# A Nanobody Against a YHS Domain Protein, One Mutant at a Time

The target is a YHS domain protein from an Anaerolineales bacterium.

Target sequence: MSQLNLANNLAVHGYDVVAYFDNTPKVGDPVLSVEHGGAVYYFANADNKQRFEANPAQFVPAYGGWCAYAMSEGKQFDIDPRSFKIVNGRLHLFYDGVGGRTIDFWNESEVDRIKKAEAVWQNN

Starting nanobody, numbered like the target by simple position along the chain: QVQLQESGGGLVQPGGSLRLSCAASGDVSSIFIMGWYRQSPGKQRELVATIFFPGRTKHVYSVKGRFTISRENAKNAWYLQMNSLKPEDTGVYYCHALLVRGRSSWGQGTQVTVSS

Every conclusion about binding here, structures and outcomes alike, rests on computational prediction, not measurement.

## CDR1 and CDR2 against the helices and the glycine loop

The first mutant, I33W/F52V, altered the starting design in CDR1 and CDR2. I33 had packed on the target's F77 and Y95, and F52 on Y95, G99, G100, T102 and F105. The I33W/F52V variant's predicted affinity for the target decreased greatly, so the start remained the running best. The model found no dependable docking arrangement, which leaves no new contacts to read. One side chain grew and the other shrank, which may have spoiled the fit, but the two effects cannot be separated.

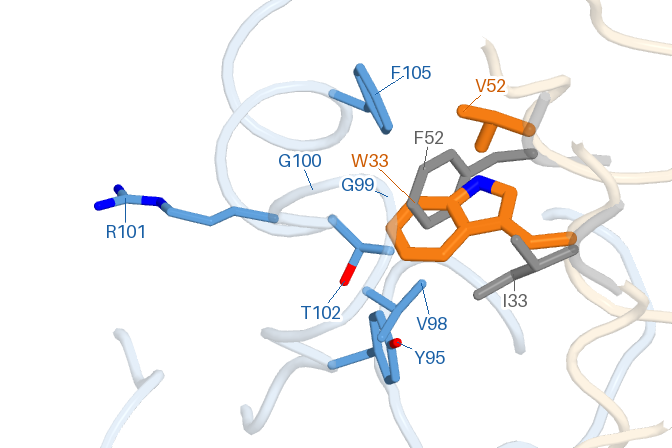
I33W and F52V in the binder, drawn with target residues Y95, V98, G99 and F105; the old side chains are gray, the new ones orange and the target's residues blue. Throughout, dashed lines are the polar contacts of just the one model drawn; the description keeps to bonds found in a majority of the models.

The next mutant, F32I/P54D, also began from the starting design. F32 in CDR1 had packed on the target's Y69, A70, K75, F77 and T102, while P54 in CDR2 had rested on E73. F32I/P54D was predicted to leave the binder a weaker binder, and neither change was kept. I32 held only F77. D54 gained a hydrogen bond to Y69, but T50 lost its contacts with G99. The smaller, non-aromatic I32 probably covered less of the target than F32 had.

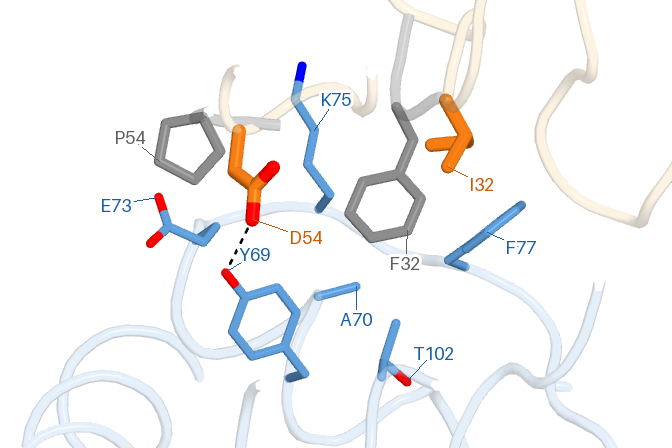
F32I and P54D in the binder, with target residues Y69, A70, E73, K75, F77 and T102.

F32L/F53Q changed F32 again, together with its CDR2 neighbor F53, which had packed on the target's E73 and K75 while its backbone hydrogen-bonded to Y69. Following F32L/F53Q, the complex with the target was predicted to be far less stable, and the running best stood. No reliable pose emerged. Glutamine is polar and lacks an aromatic ring, so it was probably a poor substitute for F53, though L32 may have contributed.

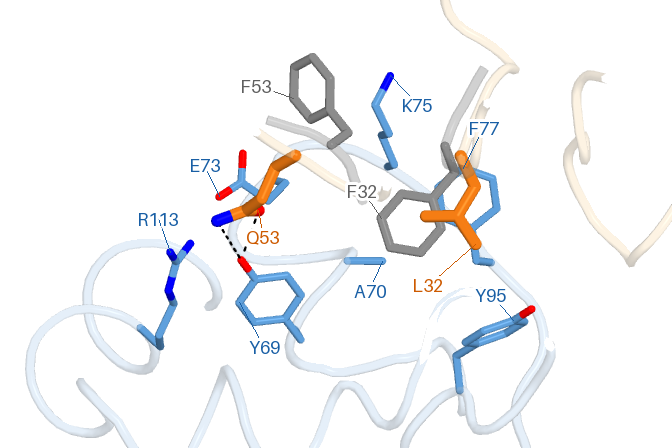
F32L and F53Q in the binder, with target residues Y69, A70, E73, K75 and F77.

F53L/K58Y kept position 53 nonpolar and replaced K58, a CDR2 residue that had packed on the target's G99 and F105. In the presence of F53L/K58Y, predicted binding to the target appeared diminished, and the running best was unchanged. L53 kept the backbone hydrogen bond to Y69 and the contact with K75 but lost E73. Y58 kept G99 and lost F105, and T50 no longer hydrogen-bonded to the backbone of G99. Leucine, smaller than phenylalanine and without its ring, probably covered less surface.

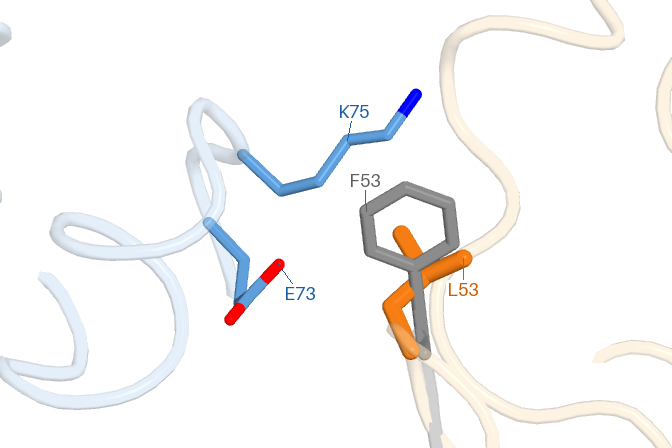
F53L in the binder, with target residues E73 and K75.

F32L/F52Y paired leucine at 32 with a tyrosine in place of F52, whose contacts ran from the target's Y95 through the glycines to F105. The F32L/F52Y variant's predicted affinity decreased greatly, and the starting design was retained. Again the model could not settle on a pose. Tyrosine keeps the ring but adds a hydroxyl, which may suit this largely nonpolar site poorly; the pairing with F32L leaves that uncertain.

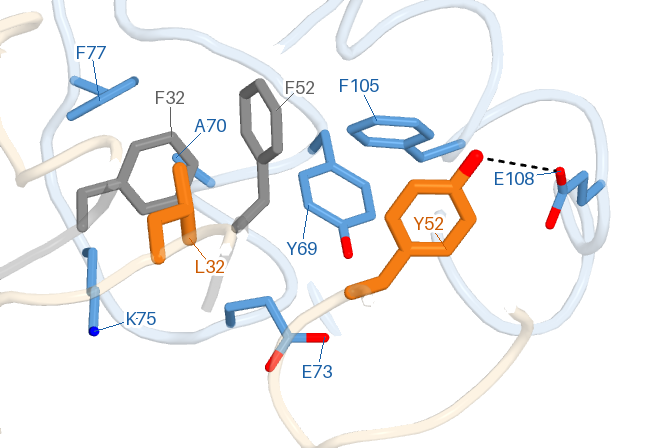
F32L and F52Y in the binder, with target residues Y69, A70, K75, F77 and F105.

## CDR2 and CDR3 around K75, F77 and E108

F53Y/L99Y put tyrosine at position 53 and at L99, a CDR3 residue that had only grazed the target's F77. F53Y/L99Y was predicted to leave an equally good binder, and with no gain it was not carried forward. Y53 kept every contact of F53, and Y99 still only grazed F77. The binder's R56 did move near the target's R113, an unfavorable meeting of like charges. Retaining an aromatic ring at 53 probably preserved that contact.

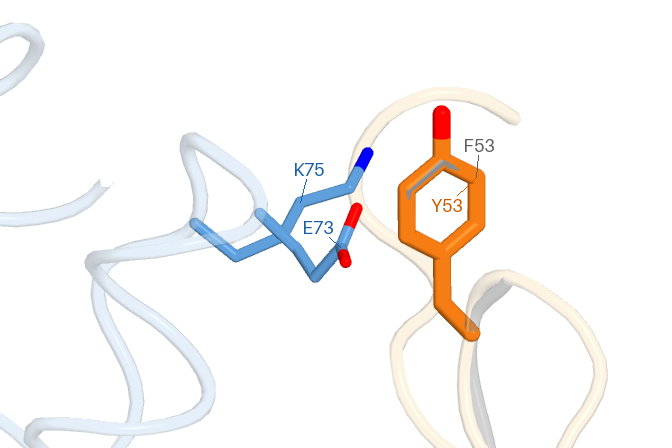
F53Y in the binder, with target residues E73 and K75.

R56G/L98V removed the side chain of R56, which had packed on the target's F105 and formed a salt bridge with E108, and trimmed L98 in CDR3, which had packed on F77. Following R56G/L98V, the complex was predicted to be far less stable, and the running best stayed. No trustworthy pose was found. Glycine has no side chain with which to reach F105 or E108, a likely part of the loss.

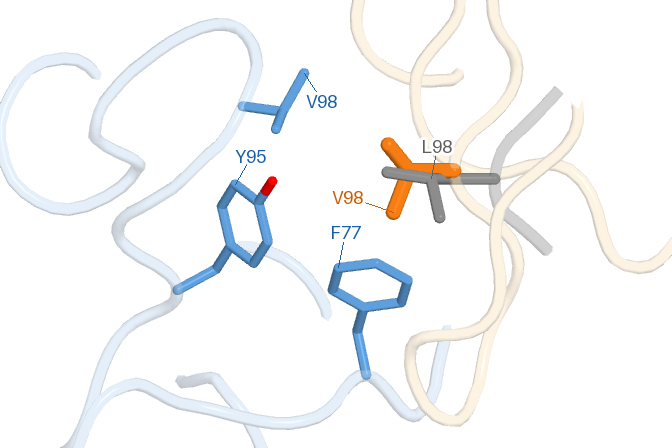
L98V in the binder, with target residues F77, Y95 and V98.

V100L/R101Y altered the end of CDR3. V100 had packed on the target's K75; the binder's R101 had hydrogen-bonded to Q3 and packed on W66. In the presence of V100L/R101Y, predicted binding appeared greatly diminished, and the running best was kept. The docking was again unresolved. Tyrosine lacks arginine's positive charge, which may have mattered, but V100L cannot be excluded.

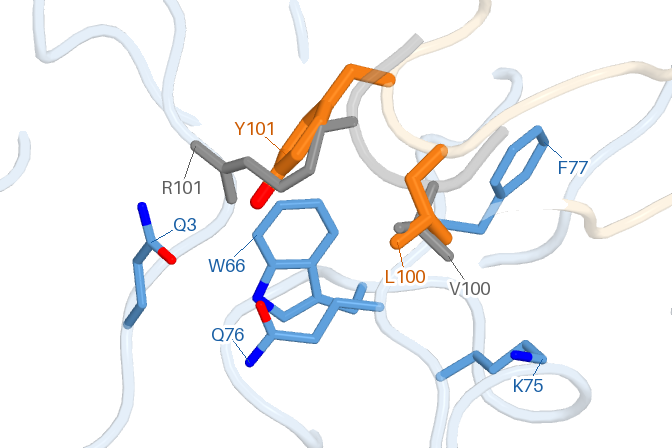
V100L and R101Y in the binder, with target residues Q3, W66, K75, Q76 and F77.

R56Y/L98T returned to the pair of positions that had contacted F105, E108 and F77. The R56Y/L98T variant's predicted affinity was maintained, so the starting design remained the reference. Y56 gave up the salt bridge with E108 but packed on Y69 and F105, while T98 stayed on F77. The aromatic contacts of Y56 may have compensated for the lost charge pair.

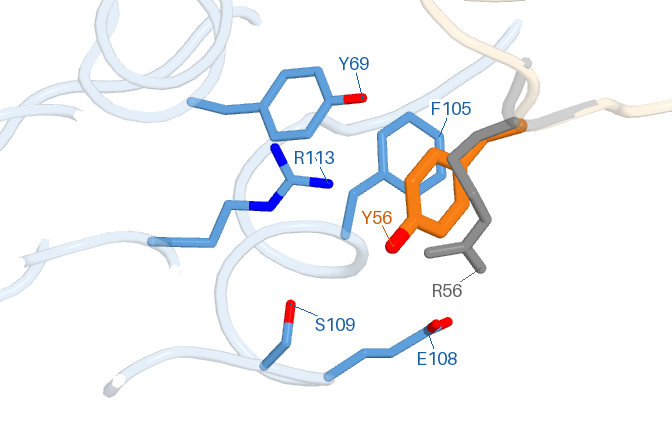
R56Y in the binder, with target residues Y69, F105, E108, S109 and R113.

L99I/V100P changed two neighbors in CDR3: L99, which grazed the target's F77, and V100, which packed on K75. L99I/V100P was predicted to leave a weaker binder, and neither change was adopted. I99 still grazed F77, and P100 exchanged K75 for slight contact with Q76 and F77. Such small shifts do not really explain the result.

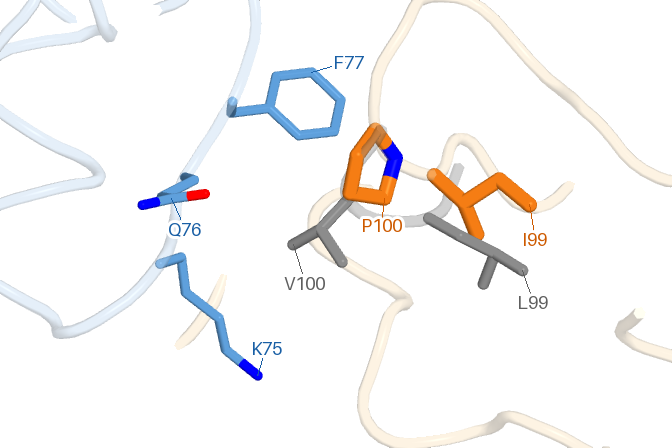
L99I and V100P in the binder, with target residues K75, Q76 and F77.

S29W/T50N changed S29 in CDR1, whose backbone had hydrogen-bonded to the target's K75, and T50 in CDR2, whose side chain had hydrogen-bonded to the backbone of G99. Following S29W/T50N, the complex was predicted to be far less stable, and the start was still the running best. No firm pose resulted. Tryptophan is far larger than serine and may have crowded the interface, though T50N could also be responsible.

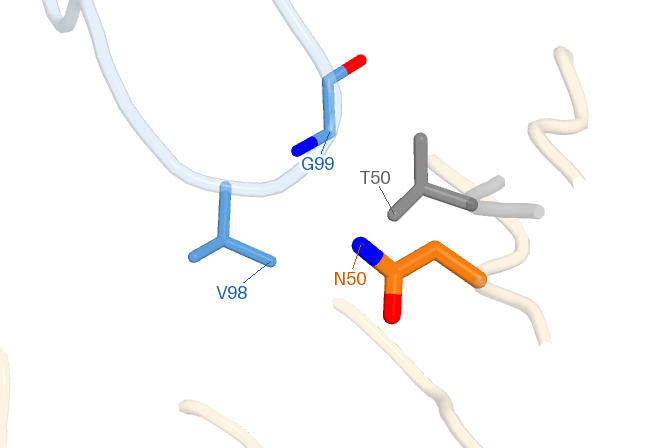
T50N in the binder, with target residues V98 and G99.

## The CDR loops around Y69, F77 and Y95

P54D/V100N revisited P54, which had packed on the target's E73, and V100, which had packed on K75. In the presence of P54D/V100N, predicted binding appeared enhanced, and D54 and N100 entered the running best. D54 hydrogen-bonded to Y69, while N100 only brushed Q76 and F77. F32 gave up Y69, K75 and T102 for Y95, and I33 gained V98. The polar contact with Y69 may have helped, but the pair does not show which change mattered.

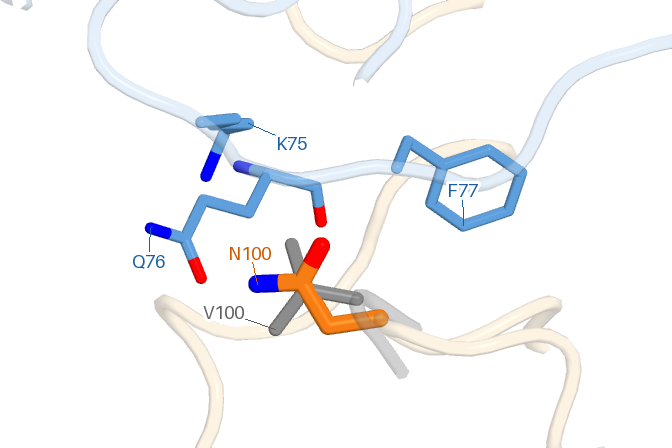
V100N in the binder, with target residues K75, Q76 and F77.

F53M/L98W was built on this new running best, in which F53 packed on the target's Y69, E73 and K75, and L98 on F77 and Y95. The F53M/L98W variant's predicted affinity decreased, and both changes were dropped. M53 had no lasting contact with the target; W98 kept F77 and exchanged Y95 for V98. The loss of an aromatic anchor at 53 is a plausible cause, with the bulk of W98 a possible second.

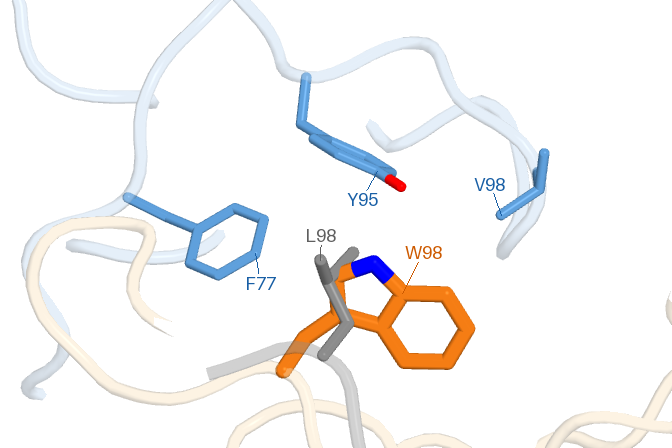
L98W in the binder, with target residues F77, Y95 and V98.

F32I/L98A reduced two nonpolar side chains: F32, by then on the target's A70, F77 and Y95, and L98, on F77 and Y95. F32I/L98A was predicted to leave a stronger binder, so I32 and A98 joined D54 and N100 in the running best. I32 kept F77 and Y95, A98 touched nothing steadily, and F53 gained F77. The S29 backbone hydrogen bond and the T50 contact with G99 were lost. The contacts alone do not account for the gain; smaller side chains may have relieved crowding.

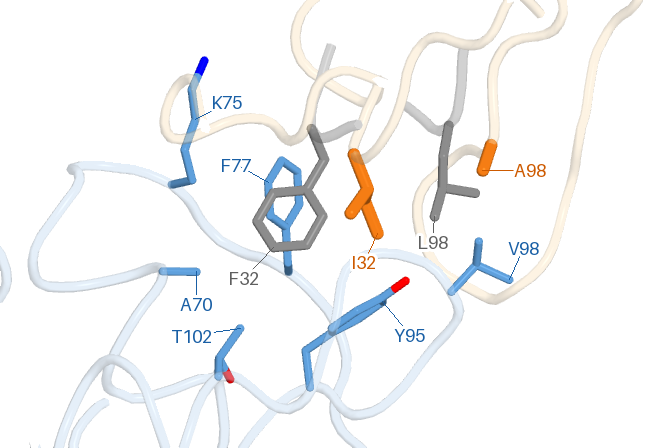
F32I and L98A in the binder, with target residues A70, K75, F77, Y95, V98 and T102.

## Charged, polar and aromatic contacts at the rim and center

R56L/N100W replaced R56, still paired with the target's E108 and packed on F105, and N100, whose side chain now hydrogen-bonded to the backbone of Q76 and D78. Following R56L/N100W, the complex was predicted to be far less stable, and the running best held. No dependable pose appeared. Leucine cannot form a salt bridge, and tryptophan is much bulkier than asparagine; either could have contributed.

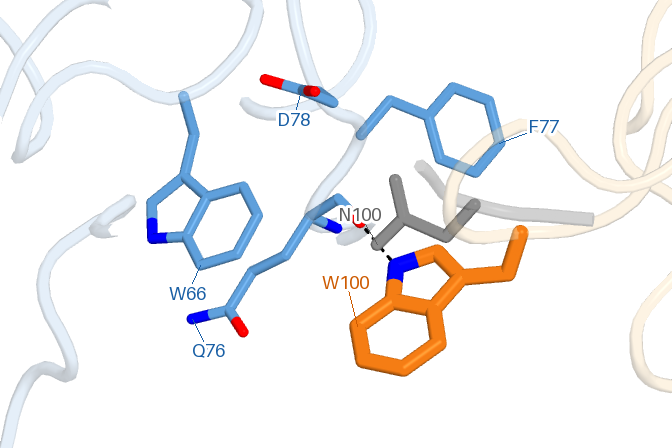
N100W in the binder, with target residues W66, Q76, F77 and D78.

K58T/R101M changed K58, now only skimming the target's V98 and G99, and the binder's R101, which hydrogen-bonded to N5 and the backbone of L6 and formed a salt bridge with D78. In the presence of K58T/R101M, predicted binding appeared diminished, and the running best was unchanged. T58 made no steady contact, and M101 merely packed on W66 and D78. Uncharged methionine cannot replace the salt bridge, which probably accounts for part of the loss.

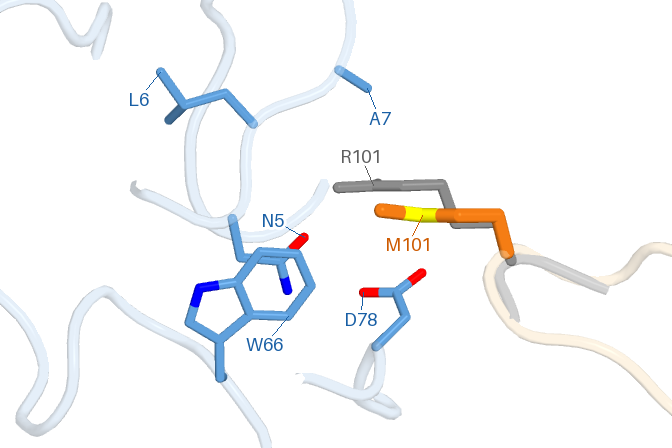
R101M in the binder, with target residues N5, L6, A7, W66 and D78.

F52A/F53I removed both aromatic rings of CDR2. F52 had packed on the target's Y95, G99, T102 and F105, and F53 on Y69, A70, E73, K75 and F77. The F52A/F53I variant's predicted affinity decreased greatly, and neither change was kept. A52 retained only F105, I53 lost A70 and F77, and the whole binder shifted on the target. The loss of so much aromatic surface is the likely reason.

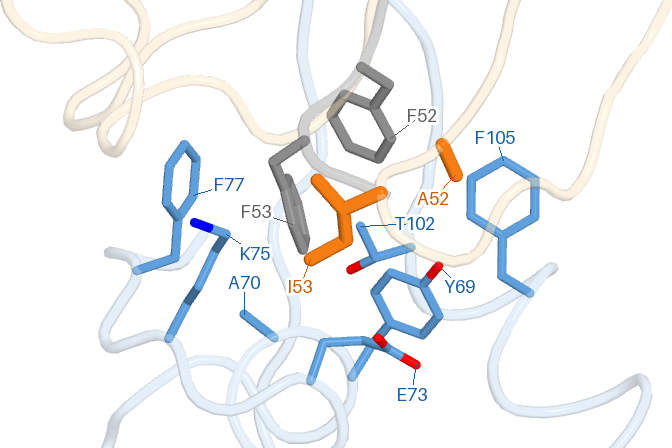
F52A and F53I in the binder, with target residues Y69, A70, E73, K75, F77, T102 and F105.

I32M/D54F changed I32, which packed on the target's F77 and Y95, and D54, which hydrogen-bonded to Y69 and packed on Y69 and E73. I32M/D54F was predicted to leave a stronger binder, and M32 and F54 became part of the running best beside A98 and N100. M32 packed on K75 and F77. F54 lost the hydrogen bond but packed on Y69, E73 and F105, and the S29 backbone hydrogen bond to K75 returned. The broad aromatic surface of F54 may explain much of the gain, although M32 arrived with it.

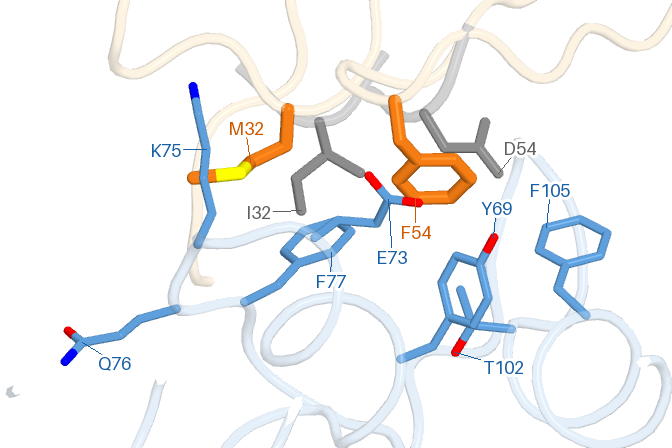
I32M and D54F in the binder, with target residues Y69, E73, K75, F77 and F105.

The last mutant is the best design overall, predicted to bind far more strongly than the start, from which it differs by F32M, P54F, L98A and V100N.

Final nanobody: QVQLQESGGGLVQPGGSLRLSCAASGDVSSIMIMGWYRQSPGKQRELVATIFFFGRTKHVYSVKGRFTISRENAKNAWYLQMNSLKPEDTGVYYCHAALNRGRSSWGQGTQVTVSS

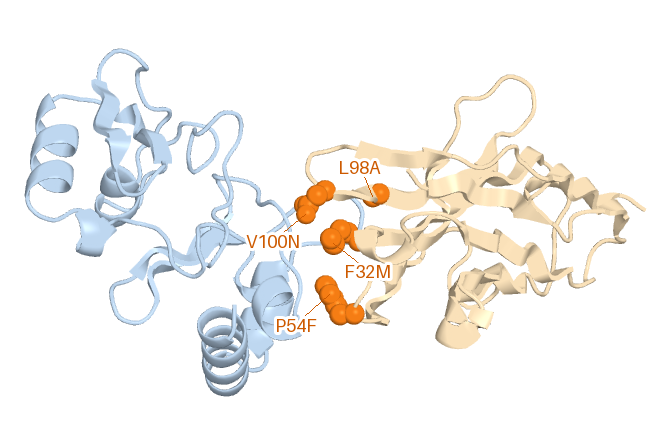
The whole final complex, with the target pale blue, the binder pale orange and the side chains that differ from the start shown as orange spheres.

## What this target wants from a binder

The predictions favor an aromatic core in CDR2. F52 spans the target's F77, Y95, glycine loop and F105, and every replacement tried there (V, Y, A) accompanied a large predicted loss, though always beside another change. Position 53 also favors an aromatic residue: tyrosine was tolerated, whereas L, M, Q and I all came with losses. At 54, phenylalanine on Y69, E73 and F105 belongs to the best design, but aspartate also served in an improved one.

Around this core, position 32 wants a nonpolar side chain, with the best choice depending on its neighbors. Position 56 favors arginine, facing E108, or possibly tyrosine; glycine and leucine appeared only in failures. In CDR3, the predictions favor a small residue at 98, asparagine at 100 to reach the backbone of Q76 and D78, and arginine at 101 near N5, L6 and D78.

What to avoid is stripping aromatic rings from 52 and 53, losing the charge at 101, or placing tryptophan at 29, 33, 98 or 100. Because the changes came in pairs, each of these remains a predicted preference, not a proven rule.